# Editing a Minibinder Against Prefoldin Subunit 4

The target is prefoldin subunit 4 from Araneoidea: MTAKSDTDMHVSFEDQQKINKFARHNARLDDIVEELKSKENELQALEDAESDLMLSEDKDKITFRIGDVFVFVSVDDAQQMIEEKKENVSLDAKALRDQQAAVKQMITRIKFIFNSKFH

The starting design is a helical minibinder of 63 residues: MSEVGKLHAEYSKSRTLEEYQKVFKKMKALEKKMEGDKSTAADLLQMMIKGAKGNIKQFKANQ

The predicted pose of the binder on its target:
């Protein structure tokens, strides 16, 4: 009934749902940003560890930390473990960036629809 | 929980004219504090301001 140009009297249930959906997606974006920072920090630490091992002349087994676990492995095995972990962390970061883009797109659509009604 | 998120929670719990008026006042204060902010949080705040205005007008029209 009421024209969309004068809608301050007509905050519908659907309008409230759009606000709530926007809020949930906005909270998800905050979470993604924090997770990406953690992944970027982890990747940097792995790159530093890889550089340290590349400068090593030892062929013997070393005590190597990966995450919360210490393992007794060769330098070559430690390098392979680091490369595998770097790949996995990079894939996780890419998935998070894809999720971030999708959530941003949904937020943009919700904002556009809501604002078209309320000018 | 962010400032805008806290206001969203308060807005979502509001039921009476007085409650909507209280949260609306807080929204306008935060809007001034966030002047120039172009984040998605600022967008949410503007959506809630428009929603709260509608809620208040509906209550006053029914009195």
């Amino acid at each position: 009934m009421t024209a969309k140009s004068d809608t301050d009297m007509h905050v519908s249930f659907e309008d409230q749902q759009k606000i709530n959906k926007f809020a949930r997606h906005n909270a998800r974006l905050d979470d993604i940003v924090e997770e990406l920072k953690s992944k970027e920090n982890e990747l940097q630490a792995l790159e530093d560890a890889e550089s340290d091992l590349m400068l090593s002349e030892d062929k013997d087994k070393i005590t190597f930390r990966i995450g919360d676990v210490f393992v007794f492995v060769s330098v070559d095995d430690a390098q392979q473990m680091i490369e595998e972990k770097k790949e996995n962390v990079s894939l996780d970061a890419k998935a998070l960036r894809d999720q971030q883009a999708a959530v941003k797109q949904m937020i943009t659509r919700i904002k556009f629809i809501f604002n078209s009604k309320f000018h | 929980m962010s400032e805008v998120g806290k206001l969203h929670a308060e807005y979502s719990k509001s039921r009476t004219l007085e409650e909507y008026q209280k949260v609306f006042k807080k929204m306008k204060a935060l809007e001034k504090k966030m002047e120039g902010d172009k984040s998605t949080a600022a967008d949410l705040l503007q959506m809630m301001i428009k929603g709260a205005k509608g809620n208040i007008k509906q209550f006053k029209a029914n009195q």

The site is mostly helical. Binder helix 3 lays L44 and M47 across a nonpolar patch formed by target I19, F22, A23 and F114. Around it, binder T40 and K50 hydrogen-bond to target N26 and N115, and binder D43 forms a salt bridge with target K111. From helix 1, binder H8 and Y11 hydrogen-bond to target N20 and Q16.

All structures and binding outcomes here are computed, and none has been checked by experiment. Each trial edits the parent sequence, the best binder design so far.

## Trial 1: H8Q

With H8Q, the design is expected to be a weaker binder. The histidine hydrogen-bonds to target N20 and rests against A23, whereas the variant cannot be placed reliably. Glutamine can also form hydrogen bonds, so the ring's shape may be what matters. The parent sequence keeps H8.

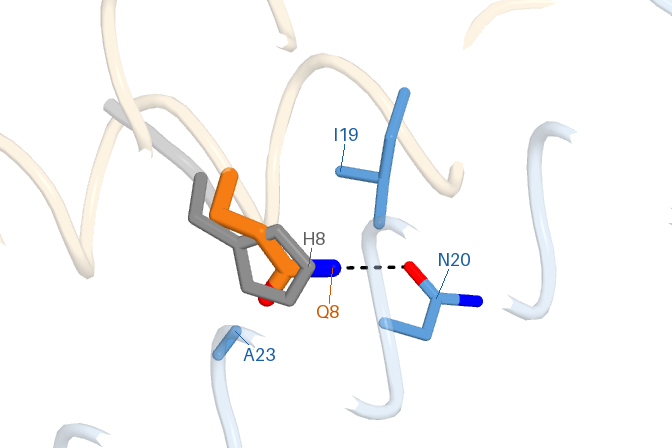
H8Q beside target I19, N20 and A23, with the old side chain gray, the new one orange and target residues blue. Each close-up shows one of several predicted models, with close polar atoms joined by dashes; only those that persist from model to model count as bonds in the text.

## Trial 2: T40V and N55R

Together, T40V and N55R are expected to give a comparable binder. Valine gives up threonine's hydrogen bond to target N26 but nestles among F22, N26, L29 and I107. Arginine meets target V11, which asparagine only grazed. Added packing may offset the lost bond, and neither edit is kept.

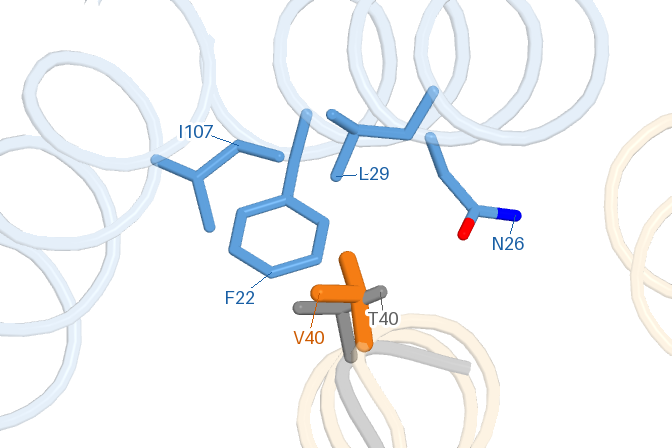
T40V among target F22, N26, L29 and I107.

## Trial 3: Y11F and K53M

A weaker binder is expected from Y11F with K53M, and both are dropped. Phenylalanine lacks the hydroxyl that lets tyrosine bond to target Q16, while binder K53 had no stable target contact to lose. The hydroxyl is a possible cause, but the variant's placement is uncertain and neither edit is tested alone.

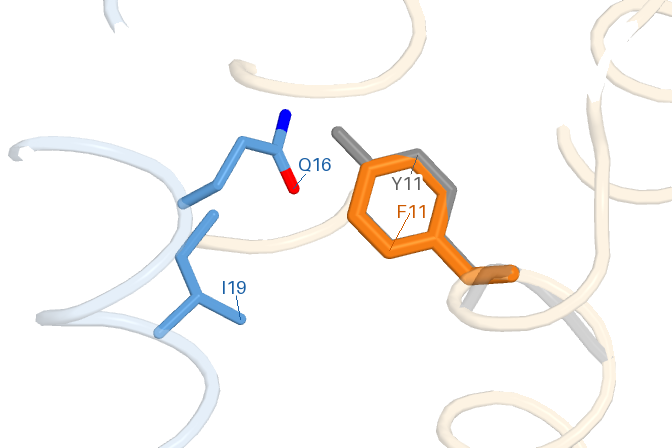
Y11F laid onto the earlier pose, near target Q16 and I19.

## Trial 4: N55Y

The N55Y variant is expected to be neither a stronger nor a weaker binder. Asparagine only brushes target V11 and Q16, and tyrosine yields no trustworthy model to show whether its ring reaches further. The parent sequence is unchanged.

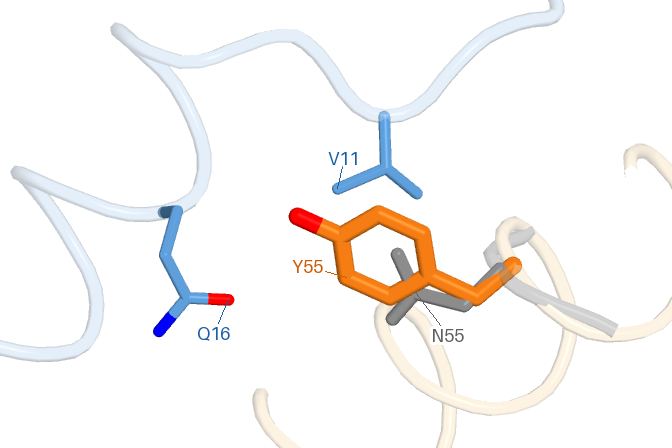
N55Y near target V11 and Q16.

## Trial 5: M48F and N55M

Combining M48F and N55M is expected to make a weaker binder, so neither is retained. Both original residues make only glancing contact, binder M48 with target I19 and binder N55 with target V11 and Q16. A rigid ring may fit poorly where flexible methionine sat, but there is no dependable structure to confirm this.

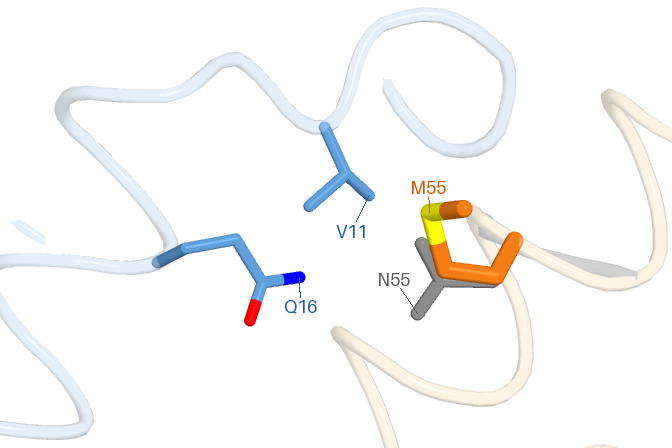
N55M laid onto the earlier pose, near target V11 and Q16.

## Trial 6: A41D and N55R

With A41D and N55R, the design is expected to be a stronger binder and becomes the parent sequence. Aspartate hydrogen-bonds to target N26, which alanine hardly reached, although it sits near the like charge of target D30. Arginine only skims target S12, and binder Y11 loses its bond to target Q16. The new bond to N26 plausibly helps, but A41D is never tested alone.

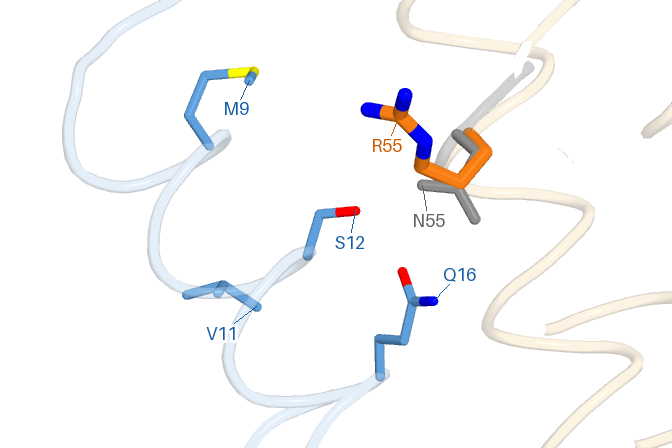
N55R near target M9, V11, S12 and Q16.

## Trial 7: K50R

K50R is expected to leave binding about the same. Arginine preserves the positive charge, the contact with target F114 and the hydrogen bond to target N115. Contact with target F118 goes, while binder Y11 regains its bond to target Q16. These changes may balance, and the parent sequence keeps lysine.

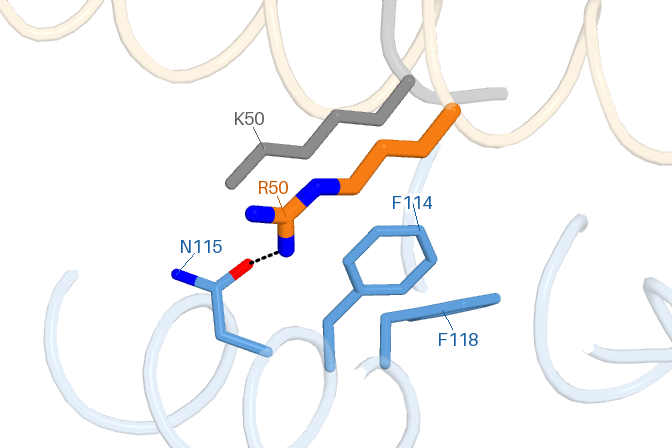
K50R beside target F114, N115 and F118.

## Trial 8: L44I and N62S

The pair L44I and N62S is expected to produce a weaker binder and is discarded. Binder L44 lies against target F22 and A23, whereas binder N62 scarcely reaches target K4. Isoleucine branches closer to the backbone than leucine and may fit this patch less well, though the variant has no reliable placement.

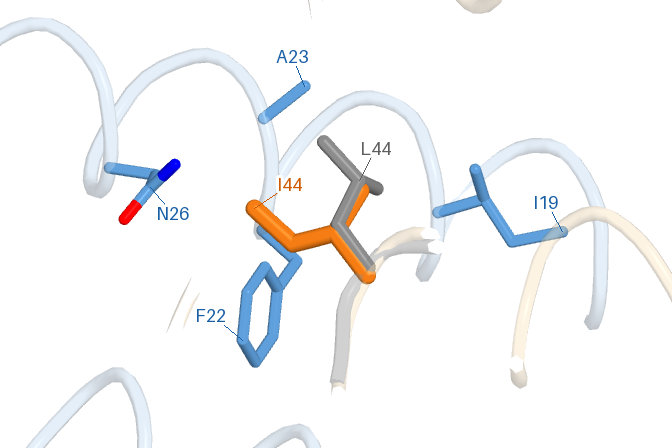
L44I laid onto the earlier pose, among target I19, F22, A23 and N26.

## Trial 9: Y20Q and L44I

Y20Q with L44I is expected to be a weaker binder. The tyrosine, on binder helix 2, only grazed target Q16. The binder now sits differently, and neither new residue holds a lasting target contact, so leucine's fit against target F22 and A23 is lost. Suspicion falls on L44I, shared with trial 8, and the parent sequence stands.

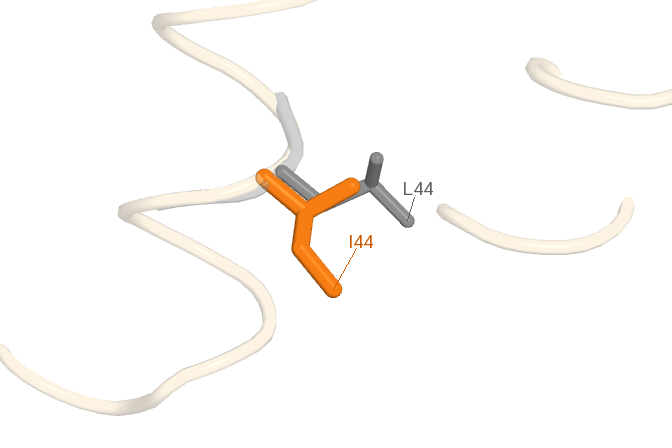
L44I with the old binder laid onto the new pose, and no target residue close enough to draw.

## Trial 10: G51F

G51F is expected to make a much stronger binder. Glycine, having no side chain, hardly reached target I19, while phenylalanine spreads against V11, D15, Q16 and I19. The ring probably fills vacant space, and replacing glycine may also steady helix 3. Elsewhere, binder Q58 gains a hydrogen bond to the backbone of target V11, and binder S12 loses its bond to target N20. The edit joins the parent sequence.

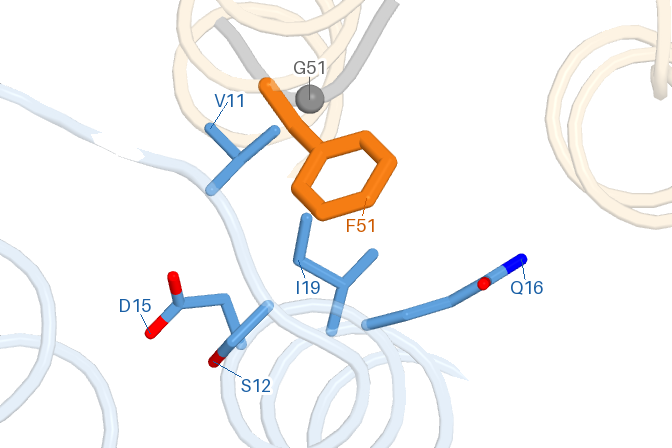
G51F among target V11, S12, D15, Q16 and I19.

## Trial 11: K50I

With K50I, a much weaker binder is expected. Lysine's long chain lies against target F114 and F118, and the isoleucine variant cannot be positioned with confidence. A nonpolar side chain would ordinarily suit aromatic neighbours, so the contacts do not explain the drop. The parent sequence stays as it is.

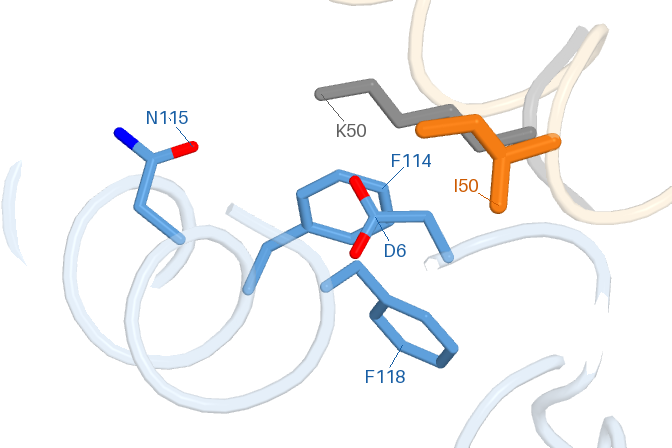
K50I near target D6, F114, N115 and F118.

## Trial 12: T40I and D41Y

The design carrying T40I and D41Y is expected to be a far weaker binder and is set aside. Both original residues hydrogen-bond to target N26, and the threonine also touches target F22. No credible arrangement emerges for the variant. Bulkier side chains may crowd this spot while removing its hydrogen bonds.

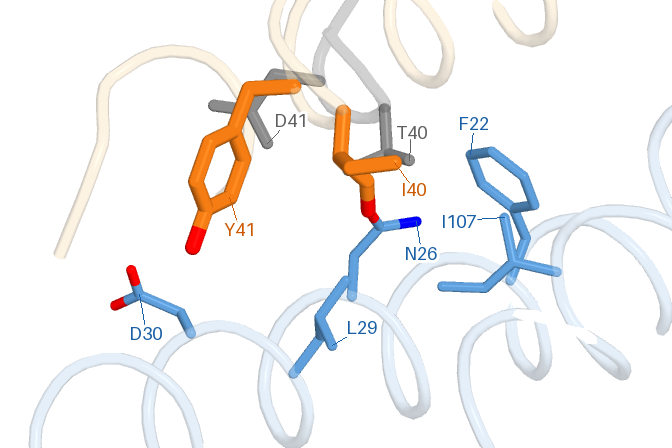
T40I and D41Y near target F22, N26, L29, D30 and I107.

## Trial 13: Y11M and K50I

Y11M and K50I together are expected to give a stronger binder, and both enter the parent sequence. Methionine keeps tyrosine's contact with target I19, and isoleucine keeps lysine's with target F114 and F118. Only Y11M separates this design from trial 11, so methionine helps when I50 is present. Its flexibility may let the helices settle better, but the unchanged contacts do not reveal why.

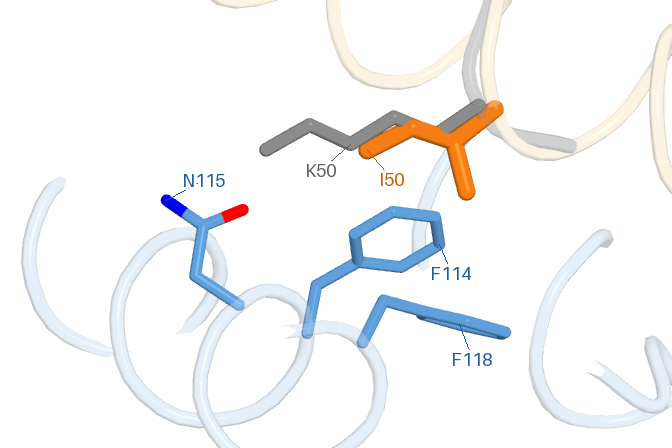
K50I beside target F114, N115 and F118.

## Trial 14: D41S and F51G

After D41S and F51G, the design is expected to be a similar binder, and neither edit is adopted. Serine retains the bond to target N26 without placing a negative charge near D30. Glycine gives up the ring's broad contact, and binder M11 loses touch with target I19. Given trial 10, relief of charge repulsion may be offsetting a real loss, though D41S is not tested alone.

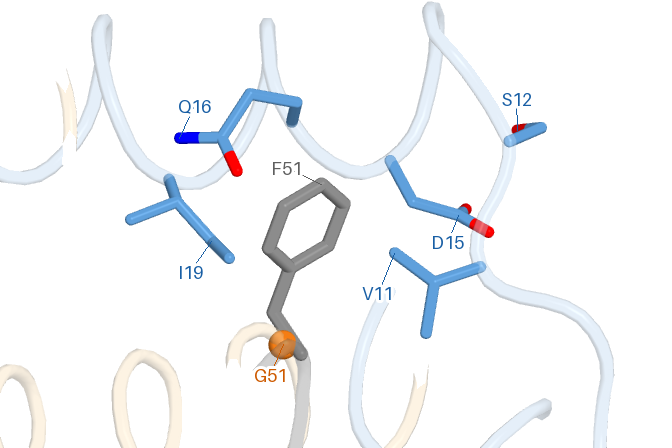
F51G near target V11, S12, D15, Q16 and I19.

## Trial 15: H8Q and L44V

H8Q plus L44V is expected to yield a much weaker binder, so both are rejected. The edits replace the ring that bonds to target N20 and shorten the side chain that meets target F22 and A23. The variant's position is unresolved, but the outcome agrees with earlier losses at both positions. Like isoleucine, valine branches next to the backbone.

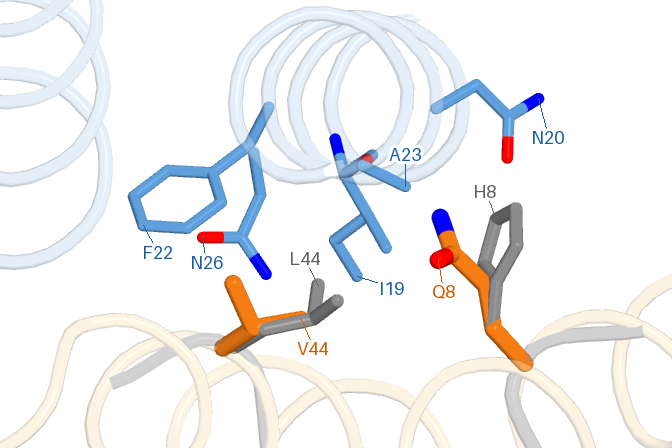
L44V and H8Q laid onto the earlier pose, near target I19, N20, F22, A23 and N26.

## Trial 16: M47H and R55Y

With M47H and R55Y, the design is expected to be a far weaker binder, and the parent sequence is kept. Binder M47 sits between target I19, F22 and F114, while binder R55 leans on target V11. The variant has no dependable model. Since tyrosine at position 55 made little difference in trial 4, the likelier cause is polar histidine in a hydrophobic pocket.

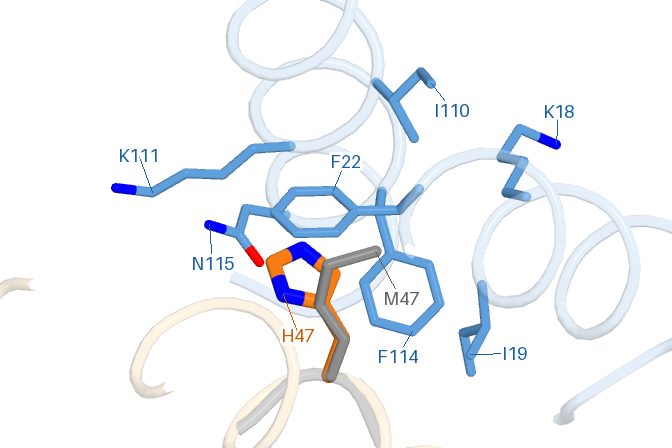
M47H laid onto the earlier pose, with target residues including I19, F22 and F114.

## The final design

The best design comes from trial 13: MSEVGKLHAEMSKSRTLEEYQKVFKKMKALEKKMEGDKSTDADLLQMMIIFAKGRIKQFKANQ

It carries Y11M, A41D, K50I, G51F and N55R, and is expected to be a much stronger binder than the start, with a confidently predicted interface.

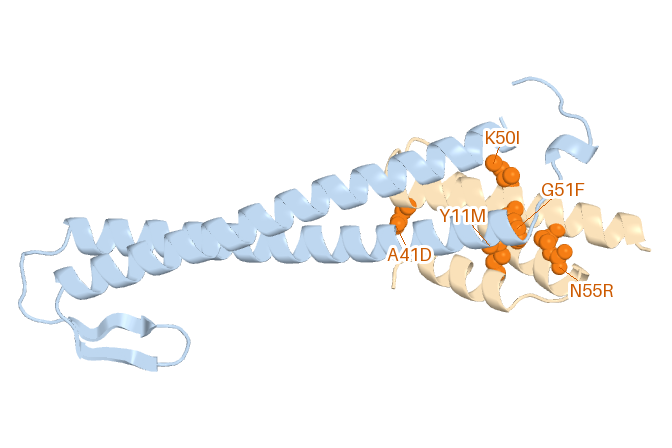
The final complex, with the target pale blue, the binder pale orange and side chains that differ from the start as orange spheres.

## What this target wants

The predictions favor a hydrophobic face on binder helix 3: leucine at 44 against target F22 and A23, methionine at 47 between target I19, F22 and F114, and phenylalanine at 51 reaching target V11 and I19. Isoleucine at 50, against target F114 and F118, is favored only alongside methionine at binder position 11.

Around that face, the models favor polar partners: binder H8 for target N20, small hydrogen-bonding residues at 40 and 41 for target N26, binder D43 for target K111, and binder Q58 for the target loop at H10 and V11. The last two are never edited, so their roles rest on modelled contacts alone. Binder position 55 appears more tolerant.

The predictions disfavor glutamine at binder position 8. They also disfavor designs with isoleucine or valine at 44, histidine at 47, or bulky residues at both 40 and 41, although these lessons come from paired edits.